# Nanobody swaps against a bacterial cytidine deaminase

The target is a bacterial cytidine deaminase: MKIDEILEKYIEKIKQELSFYNNNSYSPYSKFKVSSVLLILDNKSNLVNFIGGTNIENSSYGLTICAERVAVFNAVSKGLINNYNNKWLSLFLYVPVKEFVPPCGACRQVISEFVKDIPIVVFNKEFEFKIYYLSEIFKEVFGPSFLK

The starting nanobody, numbered sequentially along its chain: QVQLVESGGGSVQAGGSLRLSCAASGKTFSINAYGWFRQAPGKEREGVAALNVADGDTYYADSVKGRFTVSLDNAKNTVYLQMNSLKPEDTALYYCAAKTGKGYYRPLKALYNYWGQGTQVTVSA

Modelled complex:
Amino acid sequence: MKIDEILEKYIEKIKQELSFYNNNSYSPYSKFKVSSVLLILDNKSNLVNFIGGTNIENSSYGLTICAERVAVFNAVSKGLINNYNNKWLSLFLYVPVKEFVPPCGACRQVISEFVKDIPIVVFNKEFEFKIYYLSEIFKEVFGPSFLK
Amino acid sequence: QVQLVESGGGSVQAGGSLRLSCAASGKTFSINAYGWFRQAPGKEREGVAALNVADGDTYYADSVKGRFTVSLDNAKNTVYLQMNSLKPEDTALYYCAAKTGKGYYRPLKALYNYWGQGTQVTVSA
Repeated sequence: MKIDEILEKYIEKIKQELSFYNNNSYSPYSKFKVSSVLLILDNKSNLVNFIGGTNIENSSYGLTICAERVAVFNAVSKGLINNYNNKWLSLFLYVPVKEFVPPCGACRQVISEFVKDIPIVVFNKEFEFKIYYLSEIFKEVFGPSFLK
Repeated sequence: QVQLVESGGGSVQAGGSLRLSCAASGKTFSINAYGWFRQAPGKEREGVAALNVADGDTYYADSVKGRFTVSLDNAKNTVYLQMNSLKPEDTALYYCAAKTGKGYYRPLKALYNYWGQGTQVTVSA
């Protein structure tokens, strides 16, 4: 399923899911609510799972976890790791600013652990969006193939 | 707040050309992209071409690439679809559409806010 087909079919549901998770953001320090939704196709049932996450800030700012990483960890913890049975289709990010803010480098590394390439759709505060392919914004990737 | 009116449809023999026009009126300053869509009988409406207003970037569906050209006359708020080397498979009702949101502009129905009523193009063998 290509990204254009996903958008045609699911964009309104995705916006609803992003808004729902956005309300659950823990962001007392920045007051900046971010949400993410990872779409995963169950190849057996042809059903699509919508796995969400929100930023979870910490008073030690380096311990803050971005919405994208929360969504990825949530999916893996639910047994929905990217494989033959569960295909990761796209990751959606809602960042409530005027600009289109792509995922940070740490999030790109975390995502790249589980998928070689994926479209990352970034919504701004007005739900306008741009698409970034992981392979285009994150090159020369360190990954499992470099470990014995 | 935006109205779109297509014109230029008609009948032509295979290999011929047509130029479709779409006049935009109302709050045209809010338009960030124009798209051309088509719907053949018994088929779903499909995106054909689009133009991003900010930078003039264009997108074409594989089925029309190299044969169709989308362009915009900013002064007249009119977008055009030049259709060359027409084939019977191009027979469809052609729609002009406009999108107010910034960013991704590929001609996806779900992204386009305003629609014209369509103009018929018929290509005979």

Every structure and outcome here is computed, and none is measured.

## Variant 1: Y104H

Binder Y104, in the CDR3 loop, hydrogen-bonds to target D4, rests against L7, F129 and I131, and pairs its backbone with that of F129. Swapping it for histidine is expected to hurt relative to the starting design, which remains the incumbent. The variant has no reliable placement on the target. A smaller, more polar ring probably covers this hydrophobic patch less well and may fall short of D4.

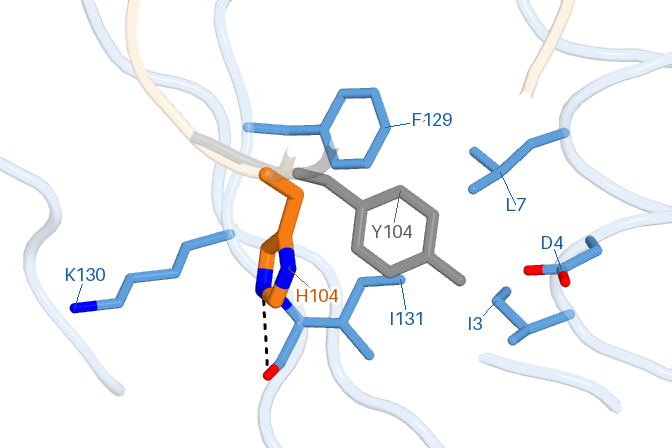
Y104H, with the old side chain in gray, the new one in orange, and target residues including D4, L7, F129 and I131 in blue. Here and below, any dashes link polar atoms that lie close in one sampled model; only those that persist from model to model count as bonds in the text.

## Variant 2: R106P

Proline replaces CDR3 residue R106, which forms a salt bridge with D4 on the target's helix. The swap is expected to hurt, and the binding geometry becomes uncertain. Proline cannot supply the charge pair and also restricts the backbone, so either effect could be responsible.

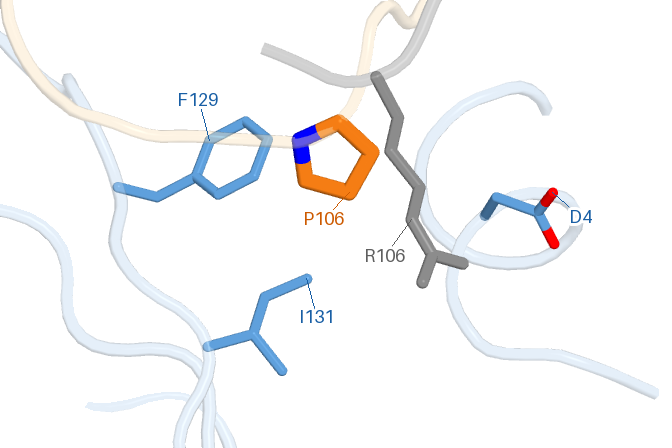
R106P beside target D4, F129 and I131.

## Variant 3: L111K

L111, further along CDR3, leans on the ring of target F129. Lysine here is expected to hurt. No dependable pose emerges, but a charged amine is plausibly a poor substitute for a compact hydrocarbon against an aromatic surface.

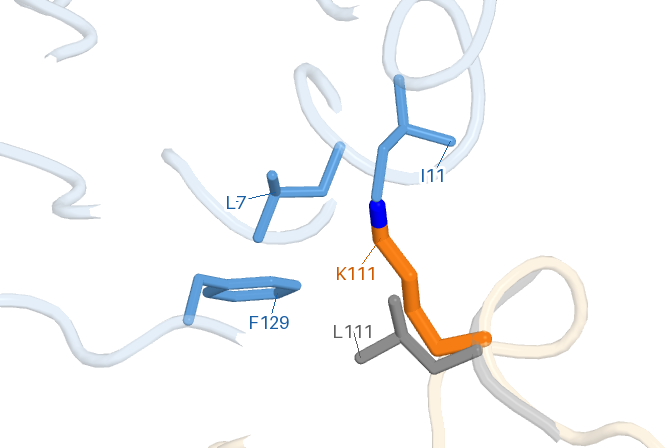
L111K laid onto the earlier design's pose, near target L7, I11 and F129.

## Variant 4: G103E

This swap puts glutamate at CDR3 residue G103, which only grazes target F100, F129 and K130. It is expected to hurt and is dropped. The modelled complex is too uncertain to read. A side chain may crowd the target strand, or the loop may need backbone angles that come easily only to glycine.

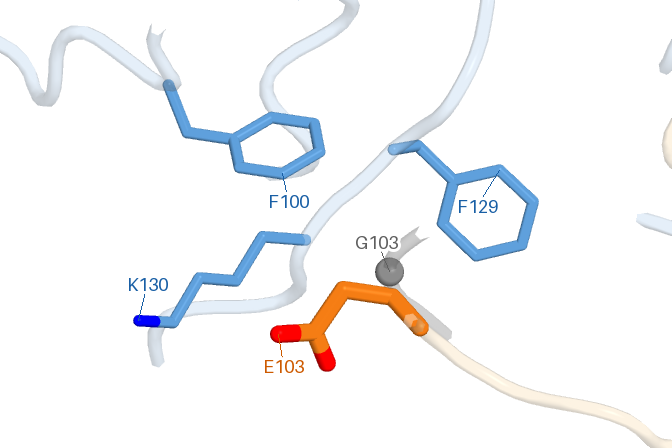
G103E with target F100, F129 and K130.

## Variant 5: K102Y

K102 in CDR3 lies against target E128 and hydrogen-bonds to it through the binder backbone. Changing it to tyrosine is expected to hurt. The prediction settles on no clear arrangement, possibly because a rigid, neutral ring replaces a flexible cation beside an acidic residue.

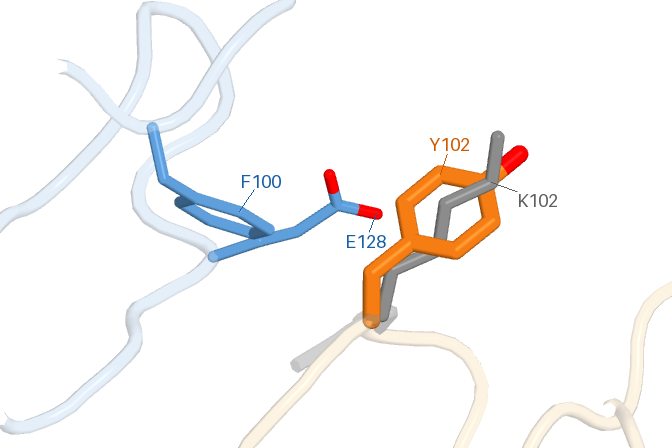
K102Y superimposed on the earlier design's pose, with target F100 and E128.

## Variant 6: K102R

Arginine now replaces the same binder lysine, with its contact and backbone hydrogen bond to target E128. The swap is expected to help, and this variant becomes the incumbent.

R102 keeps both interactions and adds a salt bridge to E128. It also reaches a target loop, lying against F100 and hydrogen-bonding to the backbone of K98. The likely advantage is the flat guanidinium group, which retains the positive charge while donating hydrogen bonds in several directions.

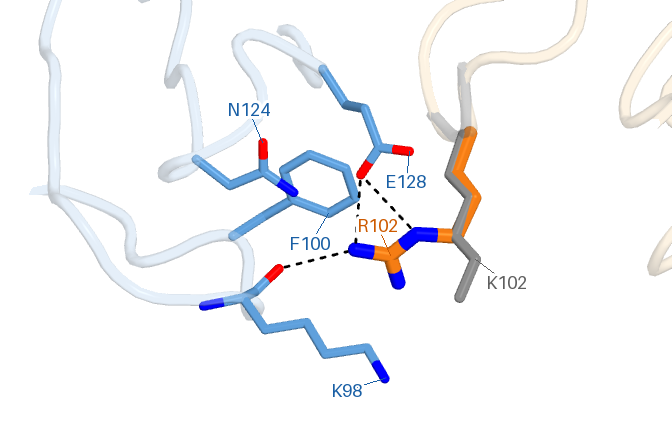
K102R among target K98, F100, N124 and E128.

## Variant 7: L111Y

With K102R carried forward, tyrosine takes the place of binder L111, which touches target F129. This is expected to hurt badly, and no trustworthy pose results. Tyrosine and lysine are both longer and more polar than leucine, so the site may prefer a modest, wholly nonpolar side chain.

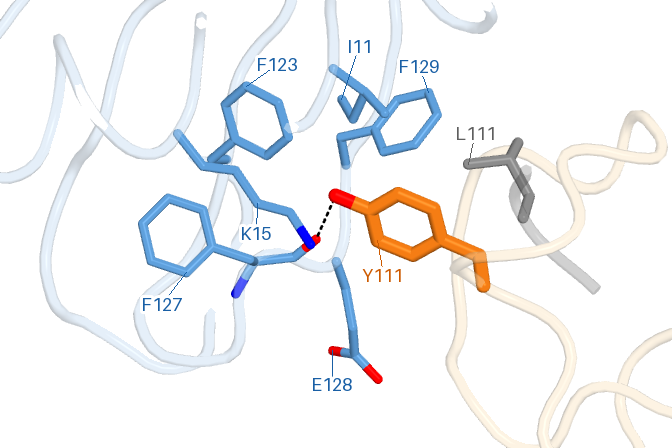
L111Y with target residues including I11, K15, F123, F127 and F129.

## Variant 8: L108Q

CDR3 residue L108 sits against D4, L7 and E8 on one face of the target helix. Glutamine in its place is expected to hurt greatly. The nanobody's position is left unresolved. Although D4 and E8 are acidic, leucine probably covers their carbon stems along with L7, a surface poorly suited to an amide.

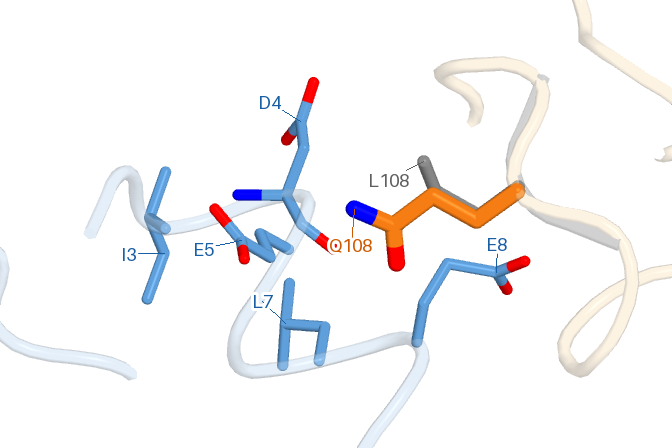
L108Q overlaid on the earlier design's pose, by target residues including D4, L7 and E8.

## Variant 9: R102V

Binder R102, which links target E128 with K98 and F100, becomes valine. The change is expected to hurt severely and yields no credible placement. A short, branched hydrocarbon cannot form the salt bridge and presumably cannot reach the K98 backbone.

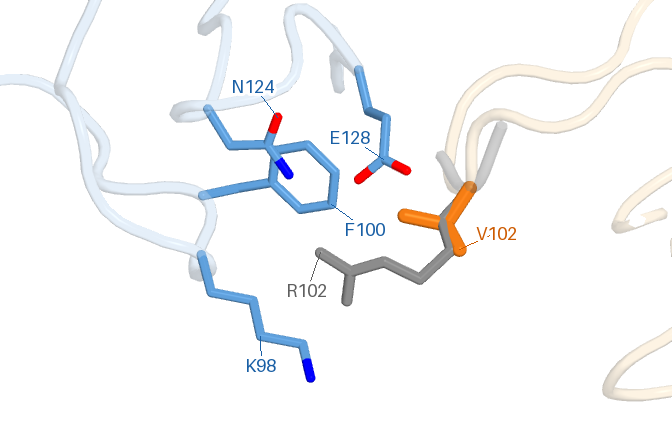
R102V facing target K98, F100, N124 and E128.

## Variant 10: R102A

Alanine is tried at binder R102, the partner of target K98, F100 and E128. It is expected to hurt, though less than valine. The pose is again uncertain, and losing arginine's charge and reach is the likely cost. Valine's branching near the backbone might add a further penalty, but no contacts establish that.

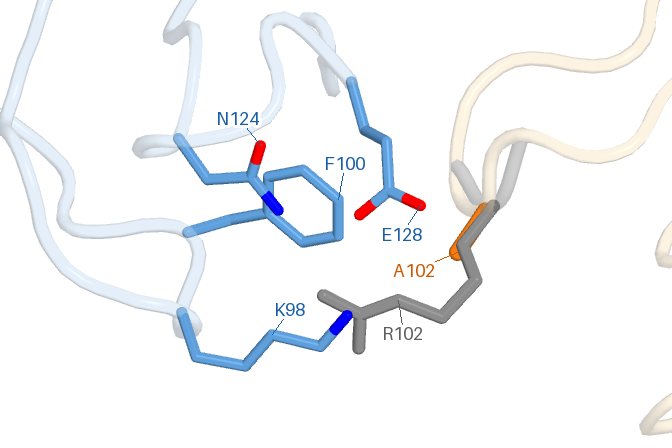
R102A alongside target K98, F100, N124 and E128.

## Variant 11: L108N

Asparagine replaces binder L108 where it meets target D4, L7 and E8. The swap is expected to hurt a great deal, with no well-defined complex to inspect. Asparagine resembles leucine in shape, so this result and the glutamine one point to polarity as the probable problem.

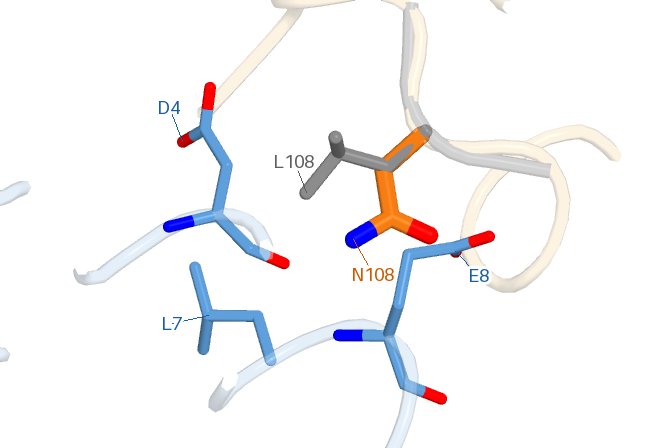
L108N placed on the earlier design's pose, with target D4, L7 and E8.

## Variant 12: G103T

Binder G103, in faint contact with target F100, F129 and K130, becomes threonine. This is expected to hurt sharply, and the docking is unreliable. A charged and a neutral side chain have now both fared poorly, suggesting that glycine matters for its small size or flexibility.

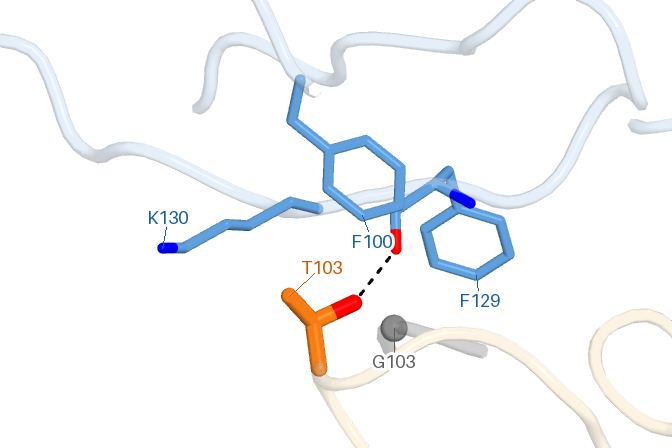
G103T next to target F100, F129 and K130.

## Variant 13: Y104F

Phenylalanine differs by a hydroxyl from binder Y104, which hydrogen-bonds to target D4 and the F129 backbone and contacts L7, F129 and I131. The swap is expected to hurt heavily. No convincing pose remains, but since the ring is retained, the hydroxyl's bond to D4 looks important.

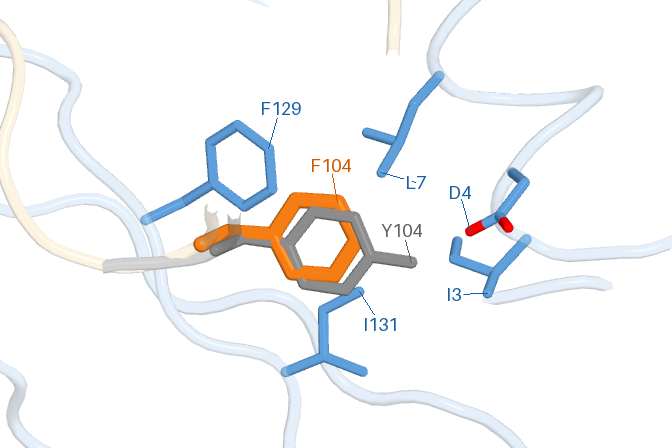
Y104F with target I3, D4, L7, F129 and I131.

## Variant 14: A110F

A110 in CDR3 touches target E8 and hydrogen-bonds to it through the binder backbone. Phenylalanine here is expected to help greatly, making the design with K102R and A110F the incumbent.

The new ring contacts L7, E8 and I11 on the target helix and F129 on the strand. Its neighbours adjust: binder Y104 now rests against target D4 and leaves L7, and the backbone hydrogen bonds from binder positions 109 and 110 to E8 disappear. The ring probably fills a hydrophobic space between helix and strand that alanine leaves open, burying enough surface to outweigh those bonds.

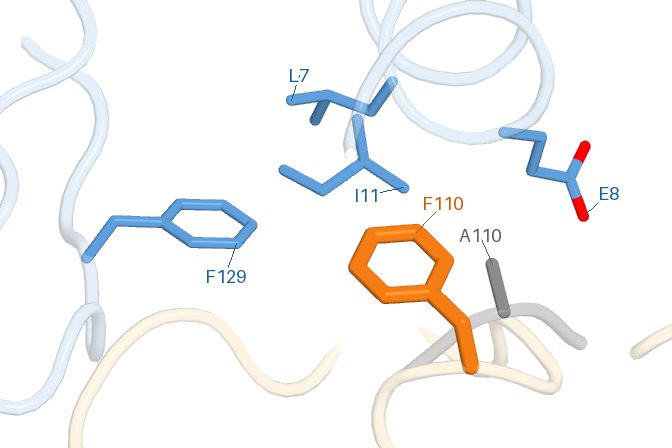
A110F amid target L7, E8, I11 and F129.

## Variant 15: L108H

On the new incumbent, histidine replaces binder L108, still set against target D4, L7 and E8. The variant is expected to hurt binding substantially and cannot be placed with confidence. Like the two amides, the imidazole likely puts polar atoms where the helix favors hydrocarbon.

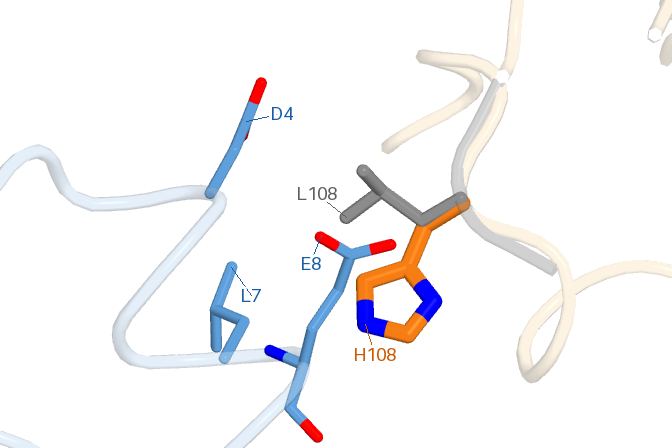
L108H mapped onto the earlier design's pose, beside target D4, L7 and E8.

## Variant 16: Y105W

CDR3 residue Y105 has no consistent contact with the target. Tryptophan is expected neither to help nor to hurt, so the incumbent stands. W105 finds no lasting partner either, which probably explains why the larger ring matters so little.

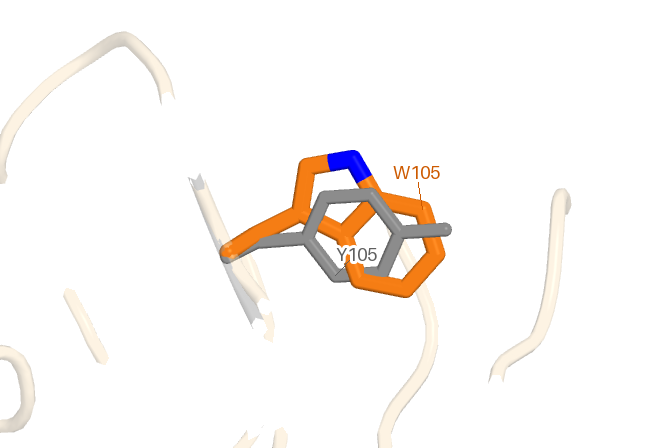
Y105W, with no target residue near enough to draw.

## Variant 17: Y59F

Y59, in the binder's CDR2, only brushes target D4. Swapping it for phenylalanine is expected to make little difference, and the swap is not kept. F59 makes no persistent contact, suggesting that the original touch contributes little.

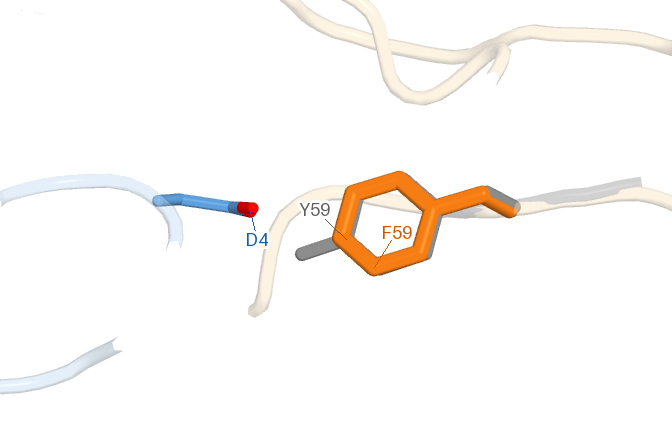
Y59F and target D4.

## Variant 18: F110M

Methionine replaces binder F110, which spans target L7, E8, I11 and F129. This is expected to hurt. M110 holds the helix contacts with L7, E8 and I11 but loses F129. Hydrophobicity alone seems insufficient to match phenylalanine, whose broad ring reaches both helix and strand.

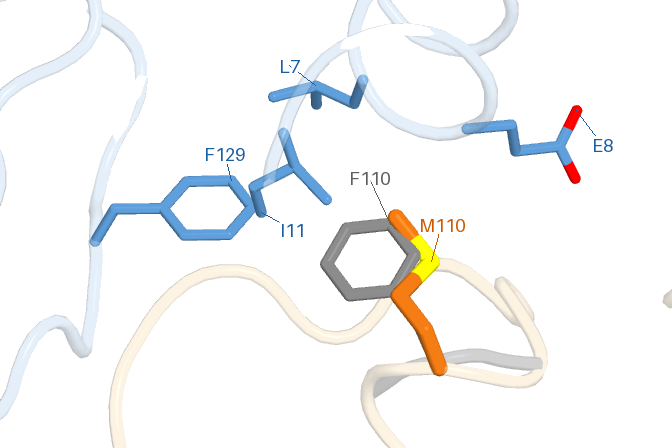
F110M against target L7, E8, I11 and F129.

## The final design

The best design overall is variant 14, carrying K102R and A110F: QVQLVESGGGSVQAGGSLRLSCAASGKTFSINAYGWFRQAPGKEREGVAALNVADGDTYYADSVKGRFTVSLDNAKNTVYLQMNSLKPEDTALYYCAAKTGRGYYRPLKFLYNYWGQGTQVTVSA

Together these swaps are expected to help greatly relative to the start, although the predicted interface is only moderately confident.

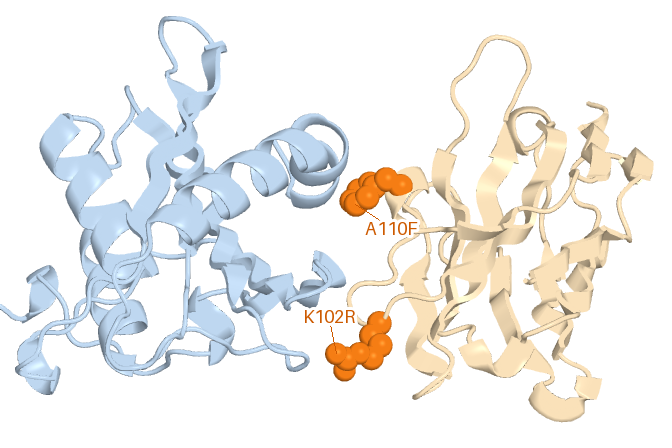
The whole final complex, with the target in pale blue, the binder in pale orange and the changed side chains, R102 and F110, as orange spheres.

## What this target wants from a binder

The predictions favor a CDR3 that covers the nonpolar surface formed by target L7 and I11 on the helix and F129 and I131 on the strand. Among the residues tried, phenylalanine does best at binder position 110, where it joins the two elements. Leucine is preferred at 108, against the helix, and at 111, against F129.

Around that core, they favor polar partners for the target's acids. Binder R102 pairs with target E128 while reaching K98 and F100. Target D4 takes a salt bridge from binder R106 and a hydrogen bond from Y104, which appears to need its hydroxyl and also pairs with the F129 backbone.

The modelled results argue against polar replacements at binder position 108, lysine or tyrosine at 111, uncharged residues at 102, proline at 106 and added bulk at G103. Conservative aromatic swaps at 59 and 105 appear tolerated, but bring no expected gain.